Mutations in a minibinder against an SsgA family regulator

The target is an SsgA family sporulation/cell division regulator from Streptomyces.

Target sequence: MPYGSPVRRPGTGTAAGPRMSHEEPAATPPLRSTAWLCTAHLMLHAVTAGRSYPVPACLAYSAEDPYAIYLDSHSDSDSPVTWELSRELLTAGTTRRAGAGAVIVYPGHGDDADSTYLLLTGHDDSGETDTALLRAQTSDVEAFLRWTEHIVPPGQEGDHLDMDSVIRQLLEHGPES

Starting binder sequence: FDRSKIVAMFRRGYEELAPFLTEEGRELLKEVVEALERGDFERAERILNDERLENAVKKTGMYNVESQYRFLKQLVRLR

Modelled complex:
Amino acid sequence: MPYGSPVRRPGTGTAAGPRMSHEEPAATPPLRSTAWLCTAHLMLHAVTAGRSYPVPACLAYSAEDPYAIYLDSHSDSDSPVTWELSRELLTAGTTRRAGAGAVIVYPGHGDDADSTYLLLTGHDDSGETDTALLRAQTSDVEAFLRWTEHIVPPGQEGDHLDMDSVIRQLLEHGPES
Amino acid sequence: FDRSKIVAMFRRGYEELAPFLTEEGRELLKEVVEALERGDFERAERILNDERLENAVKKTGMYNVESQYRFLKQLVRLR
Repeated sequence: MPYGSPVRRPGTGTAAGPRMSHEEPAATPPLRSTAWLCTAHLMLHAVTAGRSYPVPACLAYSAEDPYAIYLDSHSDSDSPVTWELSRELLTAGTTRRAGAGAVIVYPGHGDDADSTYLLLTGHDDSGETDTALLRAQTSDVEAFLRWTEHIVPPGQEGDHLDMDSVIRQLLEHGPES
Repeated sequence: FDRSKIVAMFRRGYEELAPFLTEEGRELLKEVVEALERGDFERAERILNDERLENAVKKTGMYNVESQYRFLKQLVRLR
């Protein structure tokens, strides 16, 4: 379902992309940049012990890591928690249980069919397992994914990385005058 | 939720949405921020639920605009 038009995006690599942002794409190793092509704020709900609590969050997508979606939970906090999710996994999880280990994504059912759940496992400083269950509105997740897919279609992530790598190498080494 | 953080999130939301809104939509959303800066959450919520602002958002047809608008409506109720 088309939920909206693709928006102008921050630039990537050489072309600086279609957005006029000058959030300098890094031309240095590491090649990863915090220049986000897509960002969307959303309200998640942390689910625990039969209760749920609102959690302001942000989804983000970067051309320099085109296979991943970044989720910043507690985006209202000085100490937000950032999760890296496979775009393919997040997509699959909106319709069926997907993933294993640290990231599991699954849809709700019945009265909860409009929700997508993210079961996220990490380790605290003492090495103890810490698991969070976050509920998202499925339509929000799907619309964000569709936006990213308009920019970097699934299956073309490698093509995008190849071009970015060539451009970054040219910028980093200044091969010509 | 910290009231000052809610206001800060709304100012960021205004700045992110403003380039995509009509002049009327920008003025309405600016009034929301100003109301929150005065602590008038009731007025802010009333303006956020105003059909004029909702229509201005929907006219954009843009996911990030509509999504952020929905987020702000949820946020104002957490006060």

Nothing here comes from experiment: all structures and binding effects are computed predictions.

The first variant, p.Leu78Ile, is predicted to make little difference to binding. Leu78, in binder helix 5, rests against the target's strand residues Met43 and Pro54, and isoleucine keeps both partners despite a shift in the binder's position. The site appears to accept either shape of aliphatic side chain. The starting design remains the current lead.

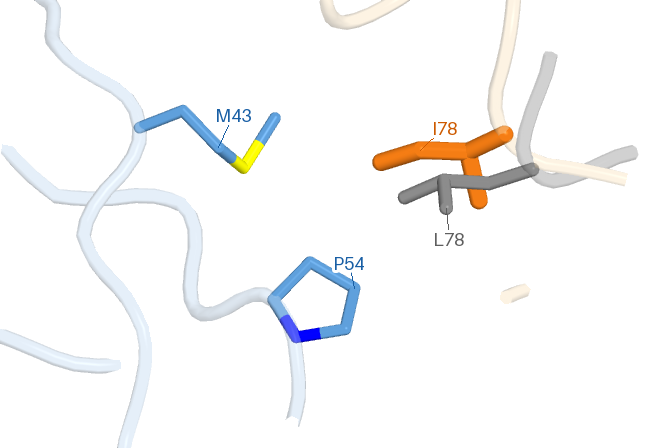
Binder mutation p.Leu78Ile, with the old side chain in gray, the new one in orange, and target Met43 and Pro54 in blue. Here and below, any dashes link polar atoms that lie close in one sampled model; the discussion ignores those that don't recur across predictions.

In the modelled complex, p.Tyr63Phe is an affinity-enhancing mutation. Tyr63, also in binder helix 5, lies against target Ala143 and Trp147. With the hydroxyl gone, the binder repositions and the ring sits among target Ala40, Asp140, Ala143 and Phe144, between a strand and a helix. A wholly nonpolar ring probably settles more easily there, outweighing a lost contact between binder Leu78 and target Met43. This variant becomes the current lead.

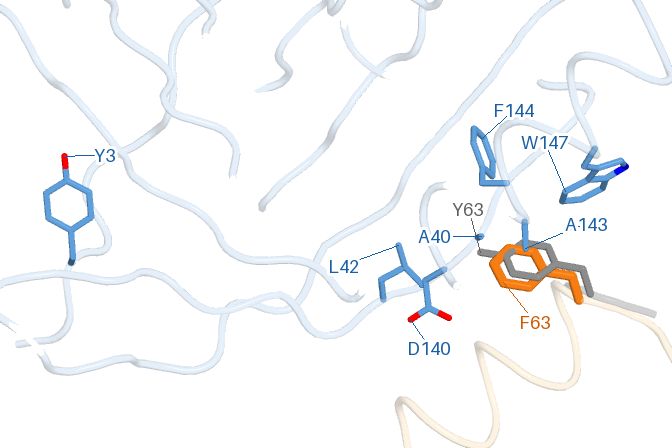
Binder mutation p.Tyr63Phe, with target residues including Ala40, Asp140, Ala143, Phe144 and Trp147.

The predicted affinity of p.Gln74Arg falls far below that of the current lead. Gln74 in binder helix 5 leans on target Met43, whereas the arginine variant cannot be placed reliably on the target. A long, charged side chain may fit poorly beside methionine, but there is no dependable structure to confirm this.

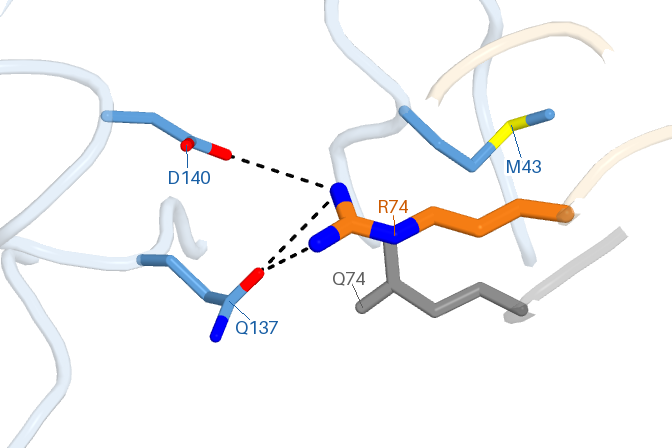
Binder mutation p.Gln74Arg, with target Met43, Gln137 and Asp140.

Consider p.Arg70Met, which is predicted to hurt binding. Arg70 in binder helix 5 forms a salt bridge with Asp140 on the target helix. Methionine is long but uncharged and finds no consistent partner. Binder Leu78 regains target Met43, but that apparently does not make up for the missing charge pair.

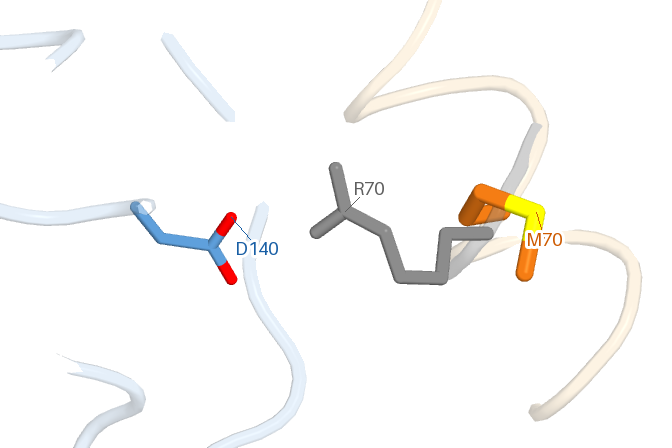
Binder mutation p.Arg70Met, with target Asp140.

The mutation p.Phe71Trp seems not to matter for predicted binding. Phe71 in binder helix 5 covers the target's strand residues His41, Leu42, Met43 and Pro56. Tryptophan covers the same patch and adds a hydrogen bond to the backbone of target Leu42. The cost of burying a larger, more polar ring may cancel that gain. The current lead keeps phenylalanine.

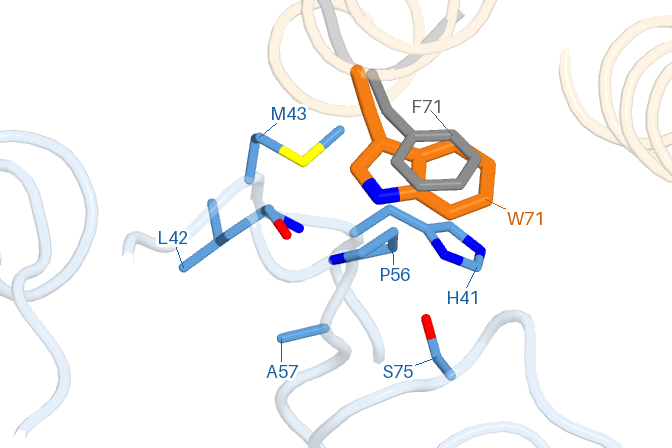
Binder mutation p.Phe71Trp, with the old binder overlaid on the new pose and target residues including His41, Leu42, Met43 and Pro56.

For the computed complex, p.Phe63Lys is an affinity-reducing change. Where the binder's ring nestles between the target's strand and helix, lysine only grazes target Ala143. The binder moves, its Ser67 hydrogen bonding to target Asp140 and its Gln68 engaging target Ala40 and the His41 backbone. Meanwhile binder Met9 leaves target Pro56, and binder Glu16 loses its hydrogen bond to target His41. A flexible, charged chain seems a poor substitute for the ring's packing.

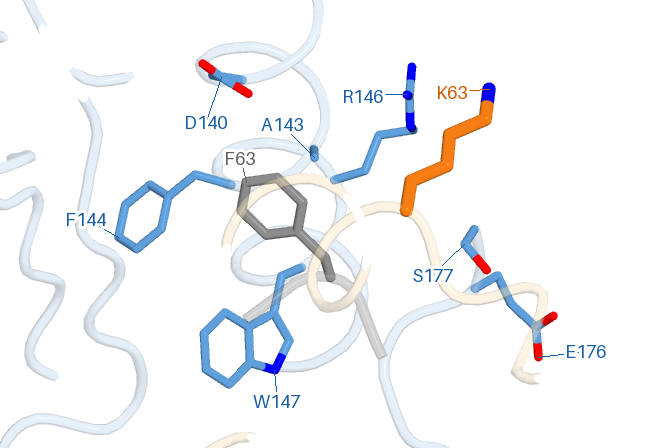
Binder mutation p.Phe63Lys, with target residues including Asp140, Ala143, Phe144, Arg146 and Trp147.

The affinity expected from p.Phe1Met exceeds that of the current lead. Phe1, in the binder's N-terminal loop, touches target Pro56 and the target loop residue Asp76, while methionine touches only Asp76 in this model. Elsewhere, binder Met9 gains contact with target Asp76, and binder Leu78 with target Met43. The benefit may come from a more pliable side chain letting other residues settle. This variant, which retains Phe63, becomes the current lead.

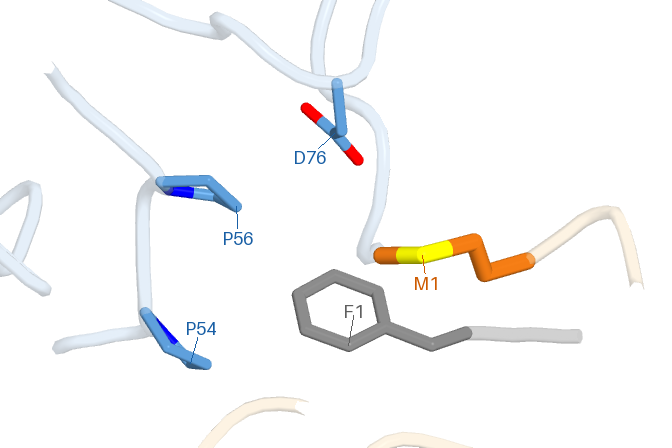
Binder mutation p.Phe1Met, with target Pro54, Pro56 and Asp76.

Take p.Leu78Arg, which is predicted to hurt binding severely. Binder Leu78 contacts target Met43 and Pro54, and arginine keeps only Pro54. An earlier lead improved while losing the Met43 contact, so that loss alone is an unlikely explanation. Since isoleucine is tolerated, the likelier problem is a bulky, charged group on a nonpolar patch.

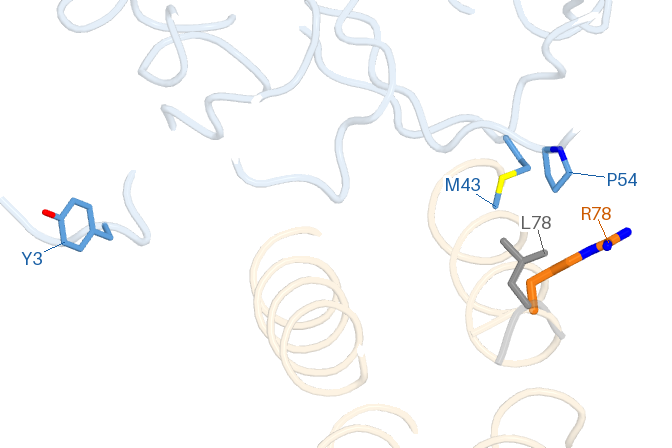
Binder mutation p.Leu78Arg, with target Tyr3, Met43 and Pro54.

The variant p.Phe63Arg appears to weaken predicted binding greatly. The binder gives up its ring's packing around target Ala40 and Phe144, and the arginine lies against target Arg146, where the positive charges probably repel. In the altered pose, binder Phe20, Asn64 and Ser67 reach target Pro175, Ala143 and Asp140, respectively. However, binder Met9 parts from target Asp76, and binder Glu16 from target His41.

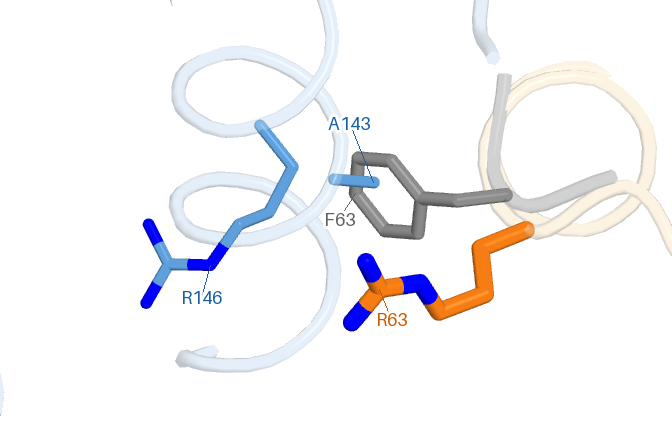
Binder mutation p.Phe63Arg, with the old binder overlaid on the new pose and target Ala143 and Arg146.

In the modelled complex, p.Gln74Ile is a strongly affinity-reducing mutation. Binder Gln74 contacts target Met43, a plausible partner for isoleucine, yet the variant yields no trustworthy bound arrangement, so contacts cannot explain the result. With both a charged and a nonpolar replacement faring badly, glutamine's particular shape and neutral polarity may matter.

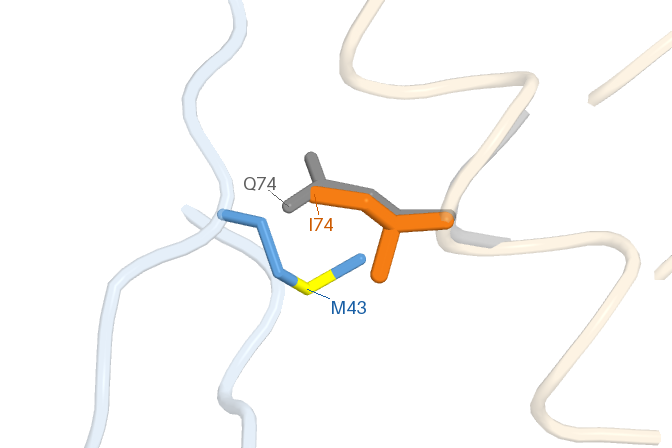
Binder mutation p.Gln74Ile, with target Met43.

The computed affinity of p.Met9Lys trails that of the current lead. Met9 in binder helix 1 sits against target Asp76. Lysine does the same, but forms no salt bridge despite the opposite charges. The contacts leave the decline unexplained, though partly burying an unpaired charge could be costly.

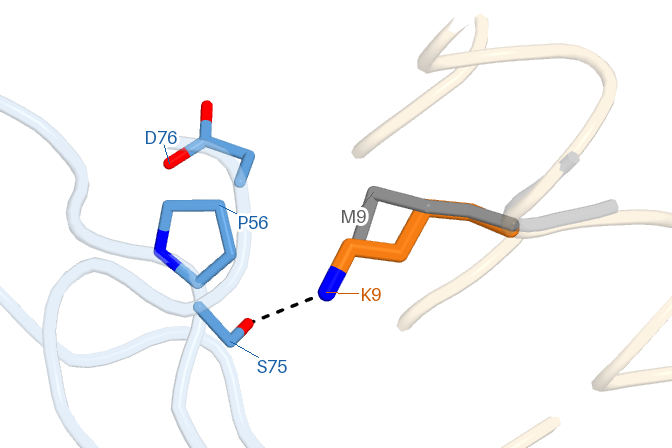
Binder mutation p.Met9Lys, with target Pro56, Ser75 and Asp76.

Consider p.Arg70His, which is expected to hurt binding badly. It removes the binder arginine that pairs with target Asp140, and the binder's placement becomes uncertain. Histidine is shorter and mostly uncharged at neutral pH. Together with the methionine result, this suggests that the position needs a positive charge with enough reach.

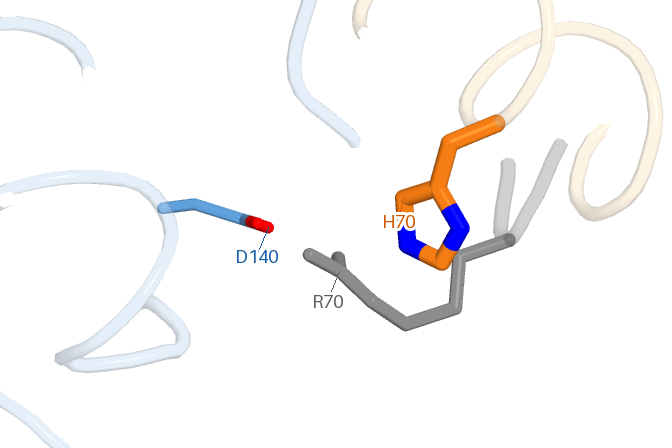
Binder mutation p.Arg70His, with target Asp140.

The mutation p.Gly13Ala seems to help predicted binding. Position 13 lies in binder helix 1, and neither residue makes lasting contact with the target, so the interface offers no direct explanation. Alanine favors helices more than glycine does and may steady the segment carrying binder Met9 and Glu16. This variant becomes the current lead, keeping Met1 and Phe63.

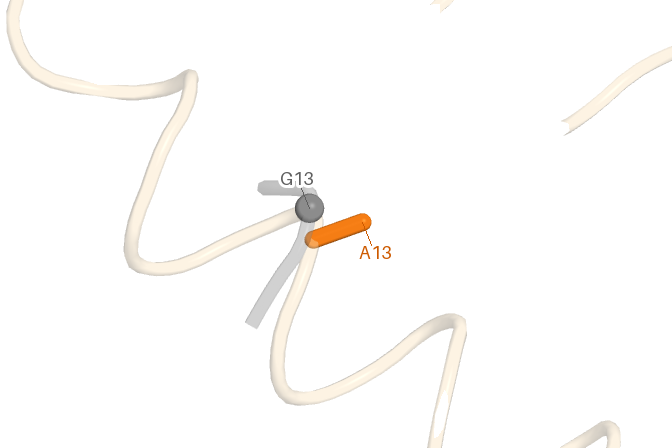
Binder mutation p.Gly13Ala, with no target residue near enough to be drawn.

For the computed complex, p.Ser67Trp is a change that sharply reduces affinity. Ser67 in binder helix 5 hydrogen bonds to the backbone of target His41. Tryptophan also makes such a bond and adds packing against target Ala40, His41, Asp140 and Ala143. The binder shifts, however, and although its Leu78 reaches target Pro56, its Phe63 loses target Ala40 and Asp140, and its Glu16 loses target His41. The large ring probably competes with Phe63 for the same space.

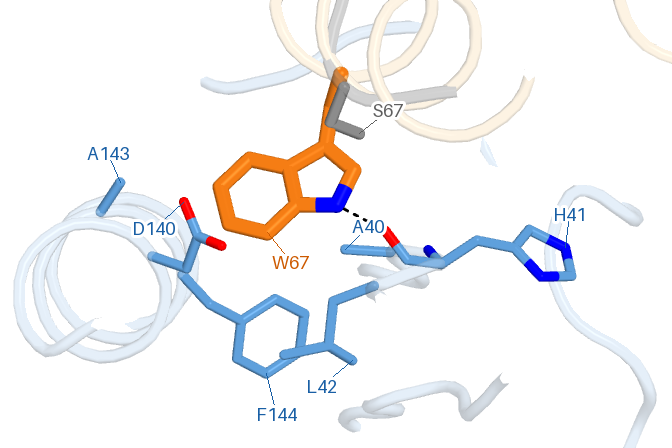
Binder mutation p.Ser67Trp, with the old binder overlaid on the new pose and target residues including Ala40, His41, Asp140 and Ala143.

The predicted affinity of p.Met1Gly falls short of the current lead's. In that lead, binder Met1 touches both Pro56 and Asp76 of the target, while glycine, having no side chain, holds neither. Binder Lys5 picks up target Ser77, but binder Ser67 loses its bond to the target His41 backbone. A side chain at the N-terminus seems to help secure this edge of the interface.

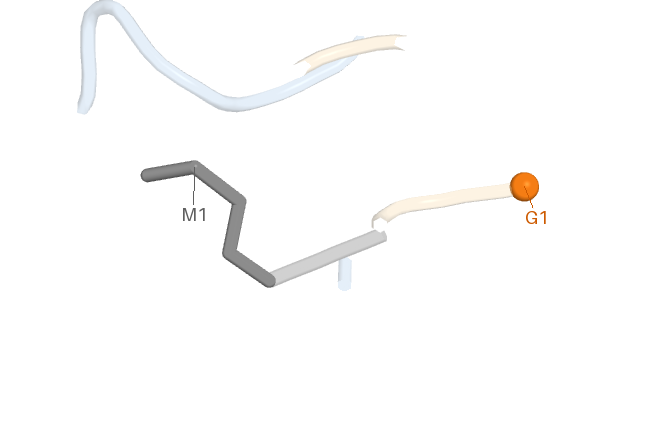
Binder mutation p.Met1Gly, with the old binder overlaid on the new pose and no target residue near enough to be drawn.

Take p.Phe63Asn, which is predicted to weaken binding greatly. The small, polar asparagine keeps none of the binder ring's contacts with target Ala40, Asp140, Ala143 and Phe144. As the binder moves, its Ser67 switches from the target His41 backbone to target Asp140, and its Glu16 lets go of target His41. New contacts from binder Met9 to target Pro56 and binder Gln68 to target Ala40 do not compensate. Because asparagine is neutral, lost nonpolar packing is the likely common thread with lysine and arginine.

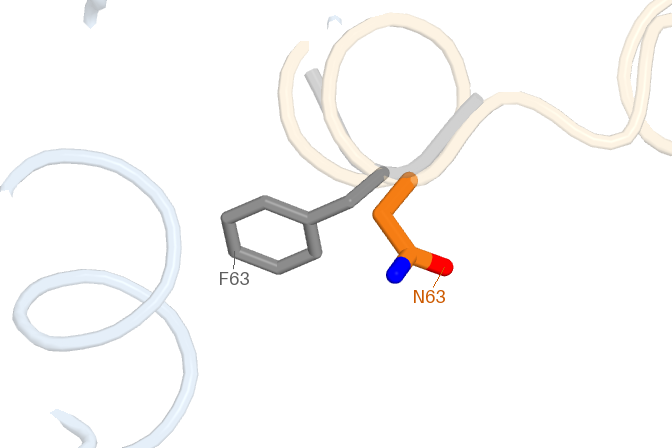
Binder mutation p.Phe63Asn, with the old binder overlaid on the new pose and no target residue near enough to be drawn.

The best design overall is p.Phe1Met/p.Gly13Ala/p.Tyr63Phe. It is predicted to bind far better than the starting design, and its interface is modelled with confidence.

Final binder sequence: MDRSKIVAMFRRAYEELAPFLTEEGRELLKEVVEALERGDFERAERILNDERLENAVKKTGMFNVESQYRFLKQLVRLR

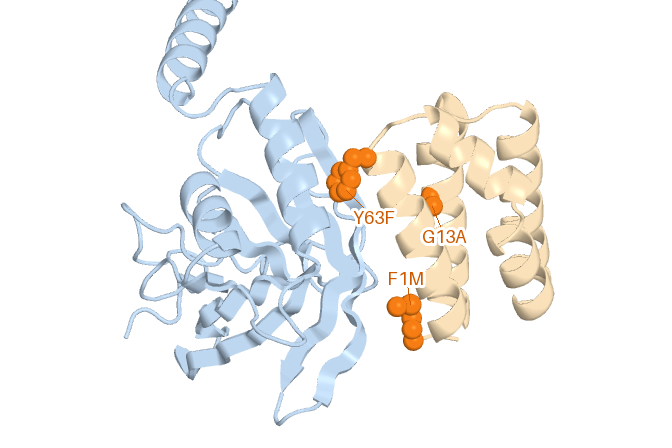
The whole final complex, with the target in pale blue, the binder in pale orange, and the changed binder side chains Met1, Ala13 and Phe63 as orange spheres.

The predictions favor a binder whose helix 5 carries most of the interface, spanning the target's strands and neighboring helix. On the binder, position 63 does best with phenylalanine, seated by target Ala40 and Phe144, and position 70 with arginine, paired with target Asp140. Position 71 accepts phenylalanine or tryptophan over target His41, Leu42, Met43 and Pro56. Position 74 favors glutamine beside target Met43, position 78 takes leucine or isoleucine against target Met43 and Pro54, and position 67 suits a small serine bonded to the target His41 backbone.

Outside that helix, the predictions favor methionine at binder positions 1 and 9, near target Asp76, and alanine over glycine at 13. Binder Glu16 is untested, but every variant that loses its hydrogen bond to target His41 fares worse. The binder changes to avoid are charged or small polar residues at 63, loss of the positive charge at 70, arginine or isoleucine at 74, arginine at 78, lysine at 9, a bulky ring at 67 and removal of the side chain at 1. Added contacts are not enough by themselves, particularly when they come with the displacement of Phe63.